Swapping side chains in a minibinder against an RNA phosphodiesterase

The target is an RNA 2',3'-cyclic phosphodiesterase from an unclassified Elusimicrobiota bacterium. Its site spans strands and loops, mixing hydrophobic and charged side chains.

Target sequence: MRLFAAVRASPQVAQNLGHWVDRMKDSPEIPPNTKWVQEGNFHFTLKFFGEVGDPMIQNLQNAIAGISTGSPFDITLKSIGAFPSLSHPRVIWAGVEDASGGLARMAKTVEDATLAAGFAASDKPFSPRLTLARLNHSARPGLPKILERHKDAFFGTMTVGHFTLIHSTLAAKGAQYRDLQTWSLK

Starting binder, a helical minibinder of 67 residues: MTEAERAIAEYYRARMKRRLRRRRRRARRRGGAEAAKEIEEIEYELLFLDELSLGELFQFYYDELQQ

This is the structural model for those sequences.
Amino acid sequence: MRLFAAVRASPQVAQNLGHWVDRMKDSPEIPPNTKWVQEGNFHFTLKFFGEVGDPMIQNLQNAIAGISTGSPFDITLKSIGAFPSLSHPRVIWAGVEDASGGLARMAKTVEDATLAAGFAASDKPFSPRLTLARLNHSARPGLPKILERHKDAFFGTMTVGHFTLIHSTLAAKGAQYRDLQTWSLK
Amino acid sequence: MTEAERAIAEYYRARMKRRLRRRRRRARRRGGAEAAKEIEEIEYELLFLDELSLGELFQFYYDELQQ
């Protein structure tokens, strides 16, 4: 199974992001082959595990189940960005303000527990962003200017009260994300 | 992630970067304003490939990495 640990966007934040996405789809500067993330799939990845075979799936679940998760905390979804840059967008993302540091601590706790259980280290430092779209090639002229107008967009505040181990499969219409297990914060 | 899965993803990243570097060398030899623009686009693509986590690399290149 292809697995990752994540925080899913709250229904209200997902709706706000989905509304923004729908308005962007009407823009002629957006390439028609843009791969938009489905509203039900908006998330922040805590750790990507890749392909995990049946013997190791239980070990992963047991490692995460042993985590002390702390209390629920708030995060704020705001700003539009892109990498490698707004001038050369290949991924369009919504930003997060983790004022309490709760999201960063959760990611570190998941990392440490899964390292102790024998899973590979994450290959990049934790840098939370919510992917909205993937572009295959260079953006059309005018897209950078449009993204710049939205760099200060606000999508809302949400409470992080749980995180999820997600099974990812690729279907004809894009990625499908199925919740394998969910852990609530106190 | 298995060591084999990591190795496949890193091989693919390195292969893509090698193709871009060859294109950049050819553009540098041609010179001129069109080549300078192509070189800038290639340098942004190289930066993109370096910034991808392994999870993001799999999501971008799923079909290629499954073979």
């Amino acid at each position: 199974m292809r697995l990752f640990a994540a925080v899913r966007a709250s229904p209200q934040v997902a709706q706000n992001l989905g509304h923004w996405v729908d308005r962007m789809k009407d823009s002629p500067e957006i390439p028609p082959n843009t791969k938009w993330v489905q509203e039900g799939n908006f998330h922040f990845t805590l750790k990507f595990f890749g392909e995990v075979g049946d013997p190791m799936i239980q070990n992963l679940q047991n490692a995460i189940a042993g985590i002390s998760t702390g209390s629920p905390f708030d995060i704020t979804l705001k700003s539009i960005g892109a990498f490698p840059s707004l001038s050369h967008p290949r991924v369009i993302w919504a930003g997060v303000e983790d004022a309490s540091g709760g999201l960063a601590r959760m990611a570190k706790t998941v990392e440490d527990a899964t390292l102790a259980a024998g899973f590979a280290a994450s290959d990049k430092p934790f840098s939370p962003r919510l992917t909205l779209a993937r572009l295959n090639h260079s953006a059309r002229p005018g897209l950078p200017k449009i993204l710049e107008r939205h760099k200060d967009a606000f999508f809302g505040t949400m409470t992080v009260g749980h995180f999820t181990l997600i099974h990812s499969t690729l279907a004809a219409k894009g990625a499908q994300y199925r919740d394998l297990q969910t852990w609530s914060l106190k | 992630m298995t060591e084999a899965e990591r190795a496949i993803a890193e091989y693919y990243r390195a292969r893509m970067k090698r193709r871009l570097r060859r294109r950049r060398r050819r553009a540098r030899r041609r010179g001129g304003a069109e080549a300078a623009k192509e070189i800038e686009e290639i340098e942004y693509e190289l930066l993109f490939l370096d910034e991808l986590s392994l999870g993001e690399l799999f999501q971008f290149y799923y079909d290629e990495l499954q073979q």

Every structure here, and every verdict on binding, comes from computation rather than measurement. Swaps are always in the binder, and each mutant is built on and compared with the current lead.

Q: Would Glu45Arg with Leu54Trp strengthen the binder's grip?

A: No, the predicted grip is far weaker, and no reliable pose emerges. Glu45 had a salt bridge to target Arg90, which arginine would probably repel. Leu54 lay against target Asp123, where tryptophan may be too bulky. We keep the starting design.

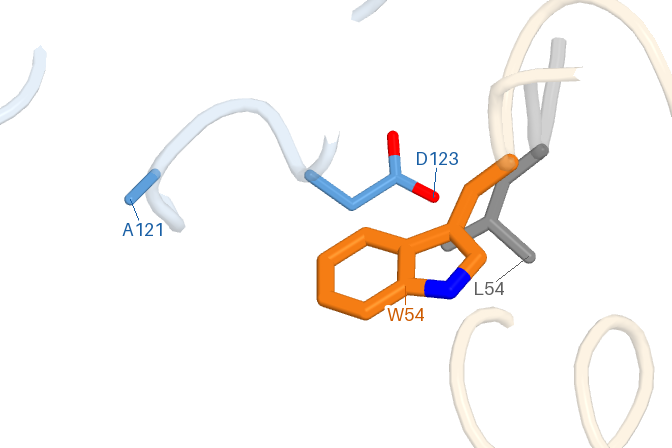
Leu54Trp near target Ala121 and Asp123, with old side chains gray, new ones orange and target residues blue. The close-ups each come from a single predicted structure, whose polar contacts are dashed; the discussion ignores those that don't recur across predictions.

Q: Is the Leu52Thr, Phe60Leu, Tyr61Trp mutant worth pursuing?

A: No, it is predicted to bind worse, and its placement is uncertain. Leu52 covered target Phe83, and Phe60 met target Val91 and Arg134, so smaller replacements may sacrifice hydrophobic contact. Tyr61 only grazed target Arg90.

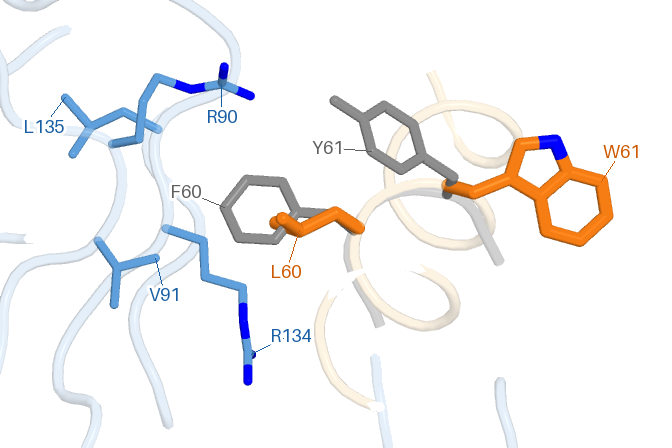
Phe60Leu and Tyr61Trp beside target Arg90, Val91 and Arg134.

Q: How do Arg6Met, Tyr61Glu and Asp63Ser affect affinity?

A: Computed affinity decreases, with no trustworthy pose. Arg6 donated a hydrogen bond to the backbone of target Ala121, which methionine's side chain cannot do. The other two positions made only glancing contact, but we cannot assign blame.

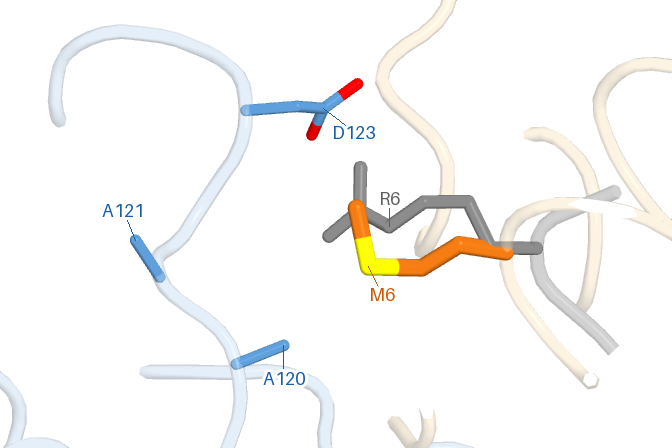
Arg6Met near target Ala120, Ala121 and Asp123.

Q: Say we engineer in Tyr11Glu. Gain, loss or no real change?

A: No real change is predicted. Neither residue steadily touches the target from this spot in the first helix, which likely explains the indifference. The swap is not kept.

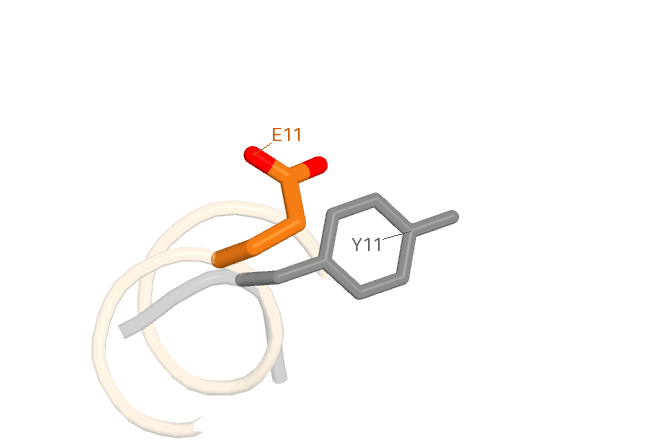
Tyr11Glu, with no target residue close enough to draw.

Q: Up, down or flat: binding after Arg13Gln, Asp50His and Tyr62Lys?

A: Far down in the prediction, with no settled pose. Arg13 merely brushed target Asp123, while Asp50 hydrogen-bonded through its backbone to target Lys124. Tyr62 rested on target Arg2 and Leu170, so lysine there plausibly brings two positive charges together.

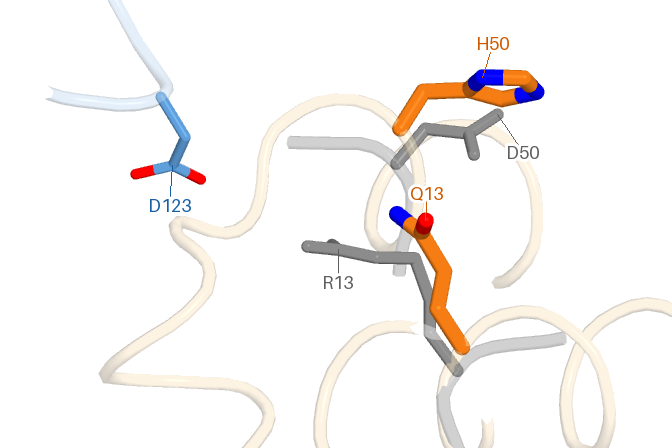
Asp50His and Arg13Gln laid onto the earlier pose, with target Asp123.

Q: Would Glu51Met tighten the binder's hold?

A: Yes, modelled binding strengthens. At the end of the second helix, glutamate scarcely reached target Phe83 and Lys124. Methionine settles onto target Phe83 and Pro84, where a flexible, nonpolar chain presumably fits better than a charge. Binder Phe48 adds contact with target Val91, although binder Leu52 leaves target Phe83. This becomes the current lead.

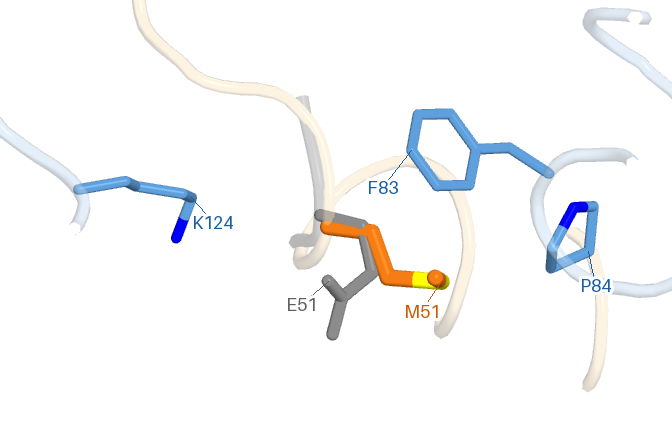
Glu51Met with target Phe83, Pro84 and Lys124.

Q: Is a mutant with Arg26Glu, Glu41Val and Phe58Leu worth pursuing?

A: Yes, it is expected to bind better. Position 26 stays clear of the target, Val41 only skims target His88 and Ser138, and Leu58 gives up phenylalanine's contact with target Arg2. Binder Glu40 now leans on target His88, but the contacts don't really explain the gain. All three swaps carry forward.

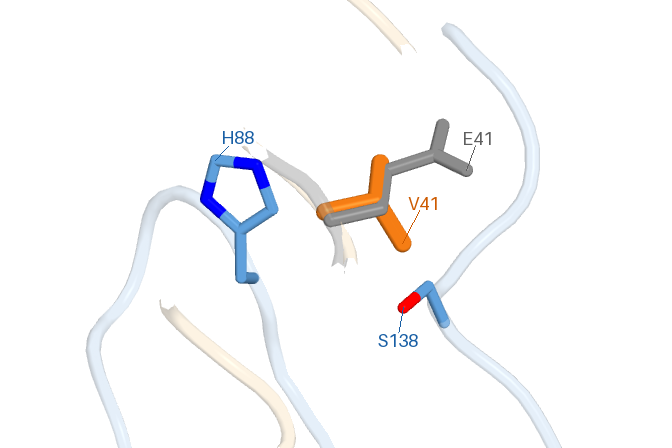
Glu41Val near target His88 and Ser138.

Q: What do Gly55Ser, Tyr62Lys and Asp63Tyr do to affinity?

A: Predicted affinity falls sharply, and the binder cannot be placed with confidence. In the third helix, Gly55 lightly touched target Phe48, Tyr62 lay on target Leu170, and Asp63 grazed target Lys35. Adding a positive charge and removing a negative one may suit this basic region poorly. Lysine at 62 is again a suspect, though never tested alone.

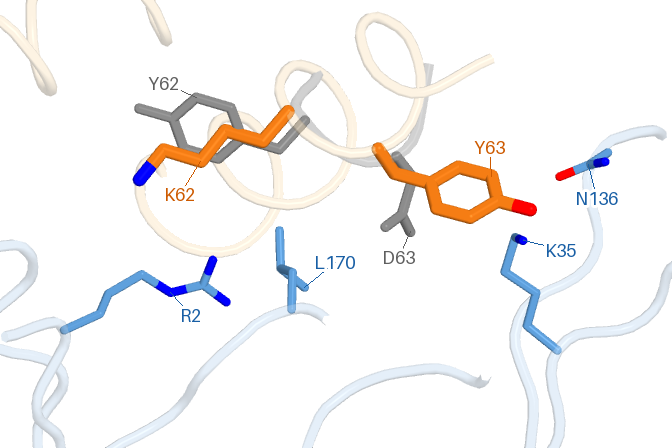
Asp63Tyr and Tyr62Lys laid onto the earlier pose, near target Arg2, Lys35 and Leu170.

Q: Suppose we introduce Tyr44Arg. Gain, loss or no real change?

A: A predicted loss. Tyrosine lay along the target loop bearing Pro84, Ser85 and His88. Arginine keeps His88 and hydrogen-bonds to target Ser87, but leaves the other two. Binder Glu40 and Phe48 also lose contacts, and new ones to target Arg134 apparently don't compensate. A long, charged chain may fit this loop poorly.

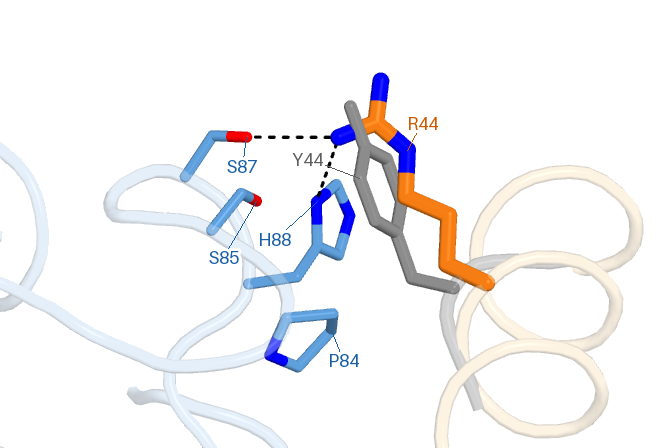
Tyr44Arg against target Pro84, Ser85, Ser87 and His88.

Q: Up, down or flat: binding after Gln59Asn and Tyr62Asp?

A: Far up, by computation. Asn59 rests against target Arg134, which glutamine hardly reached. Asp62 keeps the contact with target Leu170 and adds a salt bridge to target Arg2. Binder Glu5 also pairs with that arginine, while binder Met1 and Thr2 engage target Glu51. Charge pairing is an appealing explanation, but the swaps share the credit, and both join the current lead.

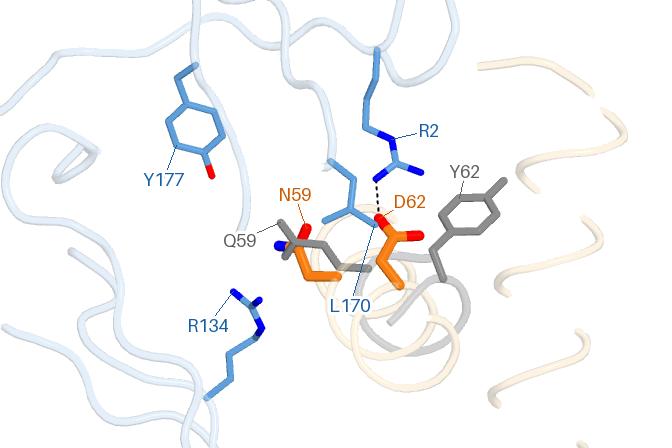
Tyr62Asp and Gln59Asn with target Arg2, Arg134 and Leu170.

Q: Would Tyr44Asp, Leu58Ser and Asp63Glu strengthen the grip?

A: No, the modelled grip weakens greatly, leaving no dependable pose. In the current lead, Tyr44 covers target Pro84 and His88, Leu58 now meets target Phe48, and Asp63 bridges to target Arg134. Making two hydrophobic contacts polar could be costly, as could lengthening the acid.

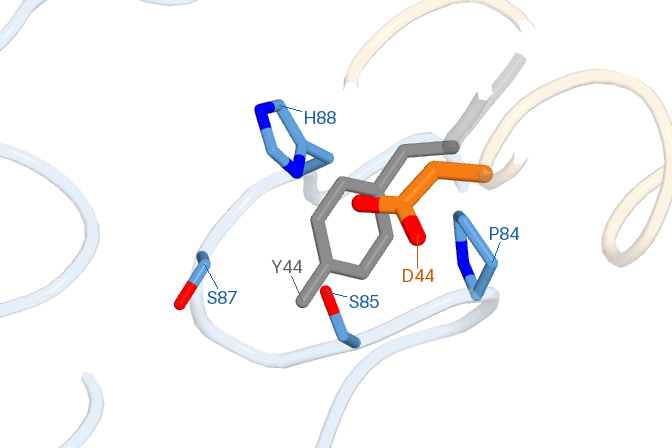
Tyr44Asp beside target Pro84, Ser85, Ser87 and His88.

Q: Is the Met51Tyr, Leu52Glu, Leu58Asp mutant worth pursuing?

A: No, it is predicted to bind far worse, and its position is unresolved. Tyrosine may crowd Met51's place on target Phe83 and Pro84, and aspartate puts a charge where Leu58 met target Phe48. Leu52 had only faint contact with target Asp123 and Lys124.

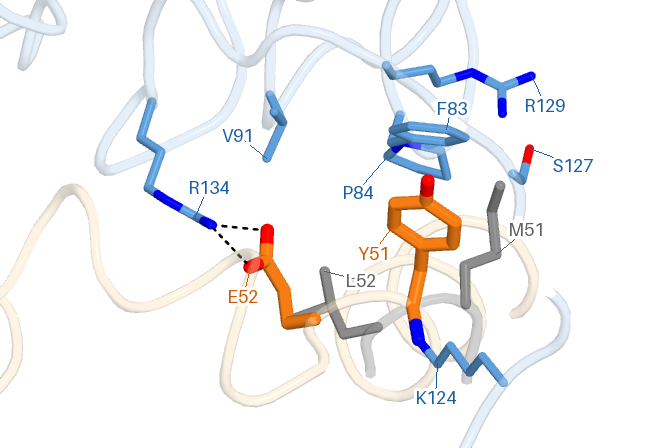
Met51Tyr and Leu52Glu near target Phe83, Pro84 and Lys124.

Q: How does affinity respond to Glu40Thr, Tyr44Thr and Asn59Asp?

A: There is no discernible effect on computed affinity. Thr40 loses a marginal contact, Thr44 keeps target His88 but not Pro84, and Asp59 stays against target Arg134. Binder Glu45 gains a hydrogen bond to target His88, perhaps offsetting lost packing. So a ring at 44 seems dispensable in this company. The current lead stands.

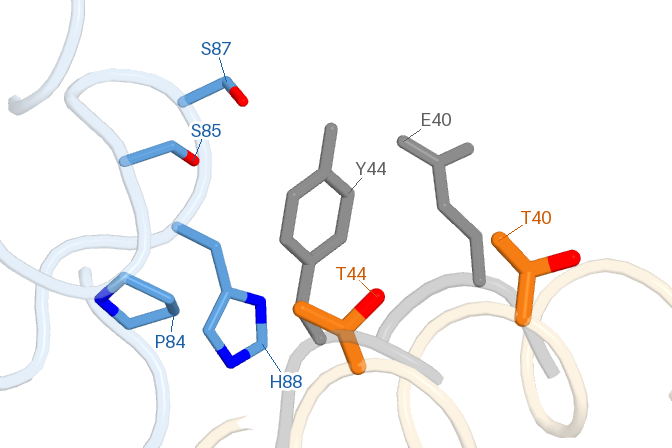
Tyr44Thr and Glu40Thr by target Pro84 and His88.

Q: Say we build in Arg6Trp, Tyr44Trp and Phe60Gln. Gain, loss or no real change?

A: A large predicted loss. Position 6 still just grazes target Ala120, and Trp44 keeps tyrosine's contacts while adding target Ser85. Gln60, however, loses phenylalanine's packing on target Val91 and Arg134. That is the likeliest cause, though it is not isolated.

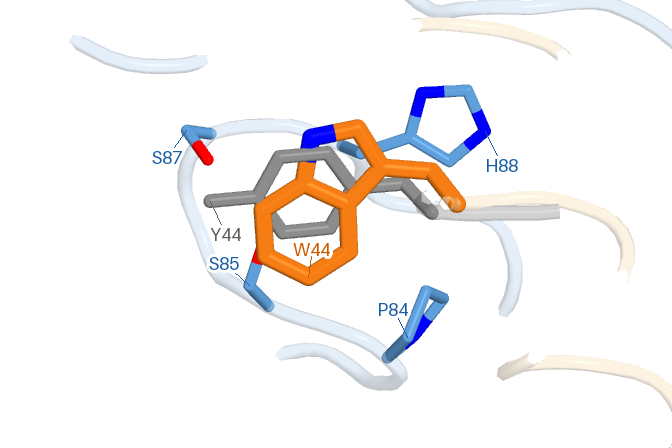
Tyr44Trp against target Pro84, Ser85 and His88.

Q: Up, down or flat: binding after Gly55Ala and Asp62Glu?

A: Down, in the model. Ala55 makes fuller contact with target Phe48, and Glu62 retains the salt bridge to target Arg2 but leaves target Leu170. Binder Met1 loses its backbone hydrogen bond to target Glu51. Either added carbon might nudge the binder out of position.

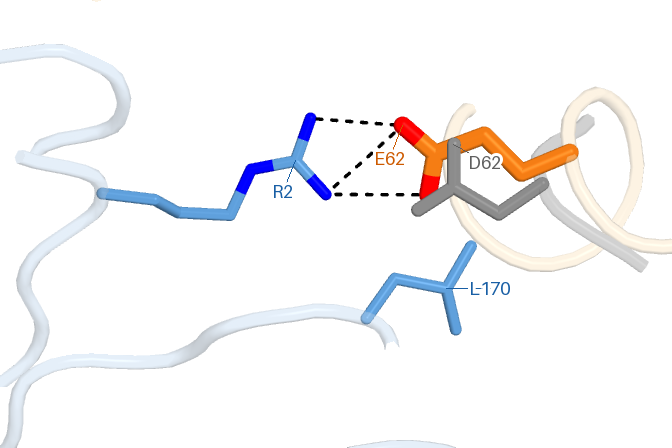
Asp62Glu with target Arg2 and Leu170.

The best design overall carries Arg26Glu, Glu41Val, Glu51Met, Phe58Leu, Gln59Asn and Tyr62Asp. It is predicted to bind far better than the start, with a confidently modelled interface.

Final binder: MTEAERAIAEYYRARMKRRLRRRRREARRRGGAEAAKEIEVIEYELLFLDMLSLGELLNFYDDELQQ

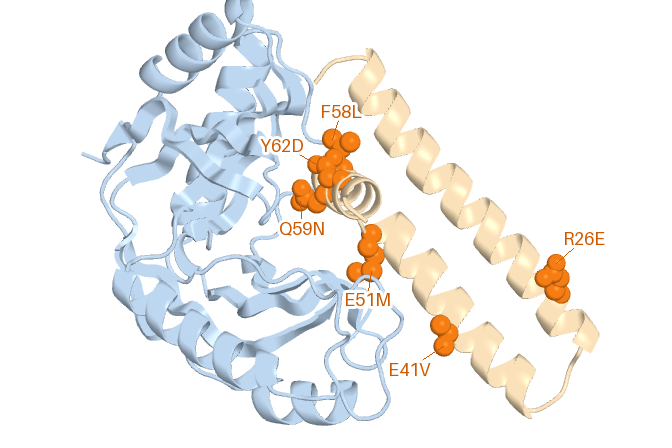
The final complex, with the target pale blue, the binder pale orange and changed side chains as orange spheres.

So what does this target want? The predictions favor nonpolar side chains over its hydrophobic surface: binder Phe48 and Met51 on target Phe83 and Pro84, binder Phe60 on target Val91, and binder Leu58 on target Phe48. Binder position 44 takes tyrosine against target His88, or threonine in the combination tried.

They also favor acids facing the target's arginines: binder Glu5 and Asp62 at Arg2, Glu45 at Arg90, and Asp63 at Arg134, with a short Asn59 alongside. Backbone hydrogen bonds from binder Met1, Asp50 and Leu54 complete the interface.

Avoid arginine at binder position 44. More tentatively, since these swaps came in groups, avoid positive charge at 45 or 62, polar residues at 58 or 60, bulky rings at 51 or 54, and lengthening Gly55 and Asp62 together.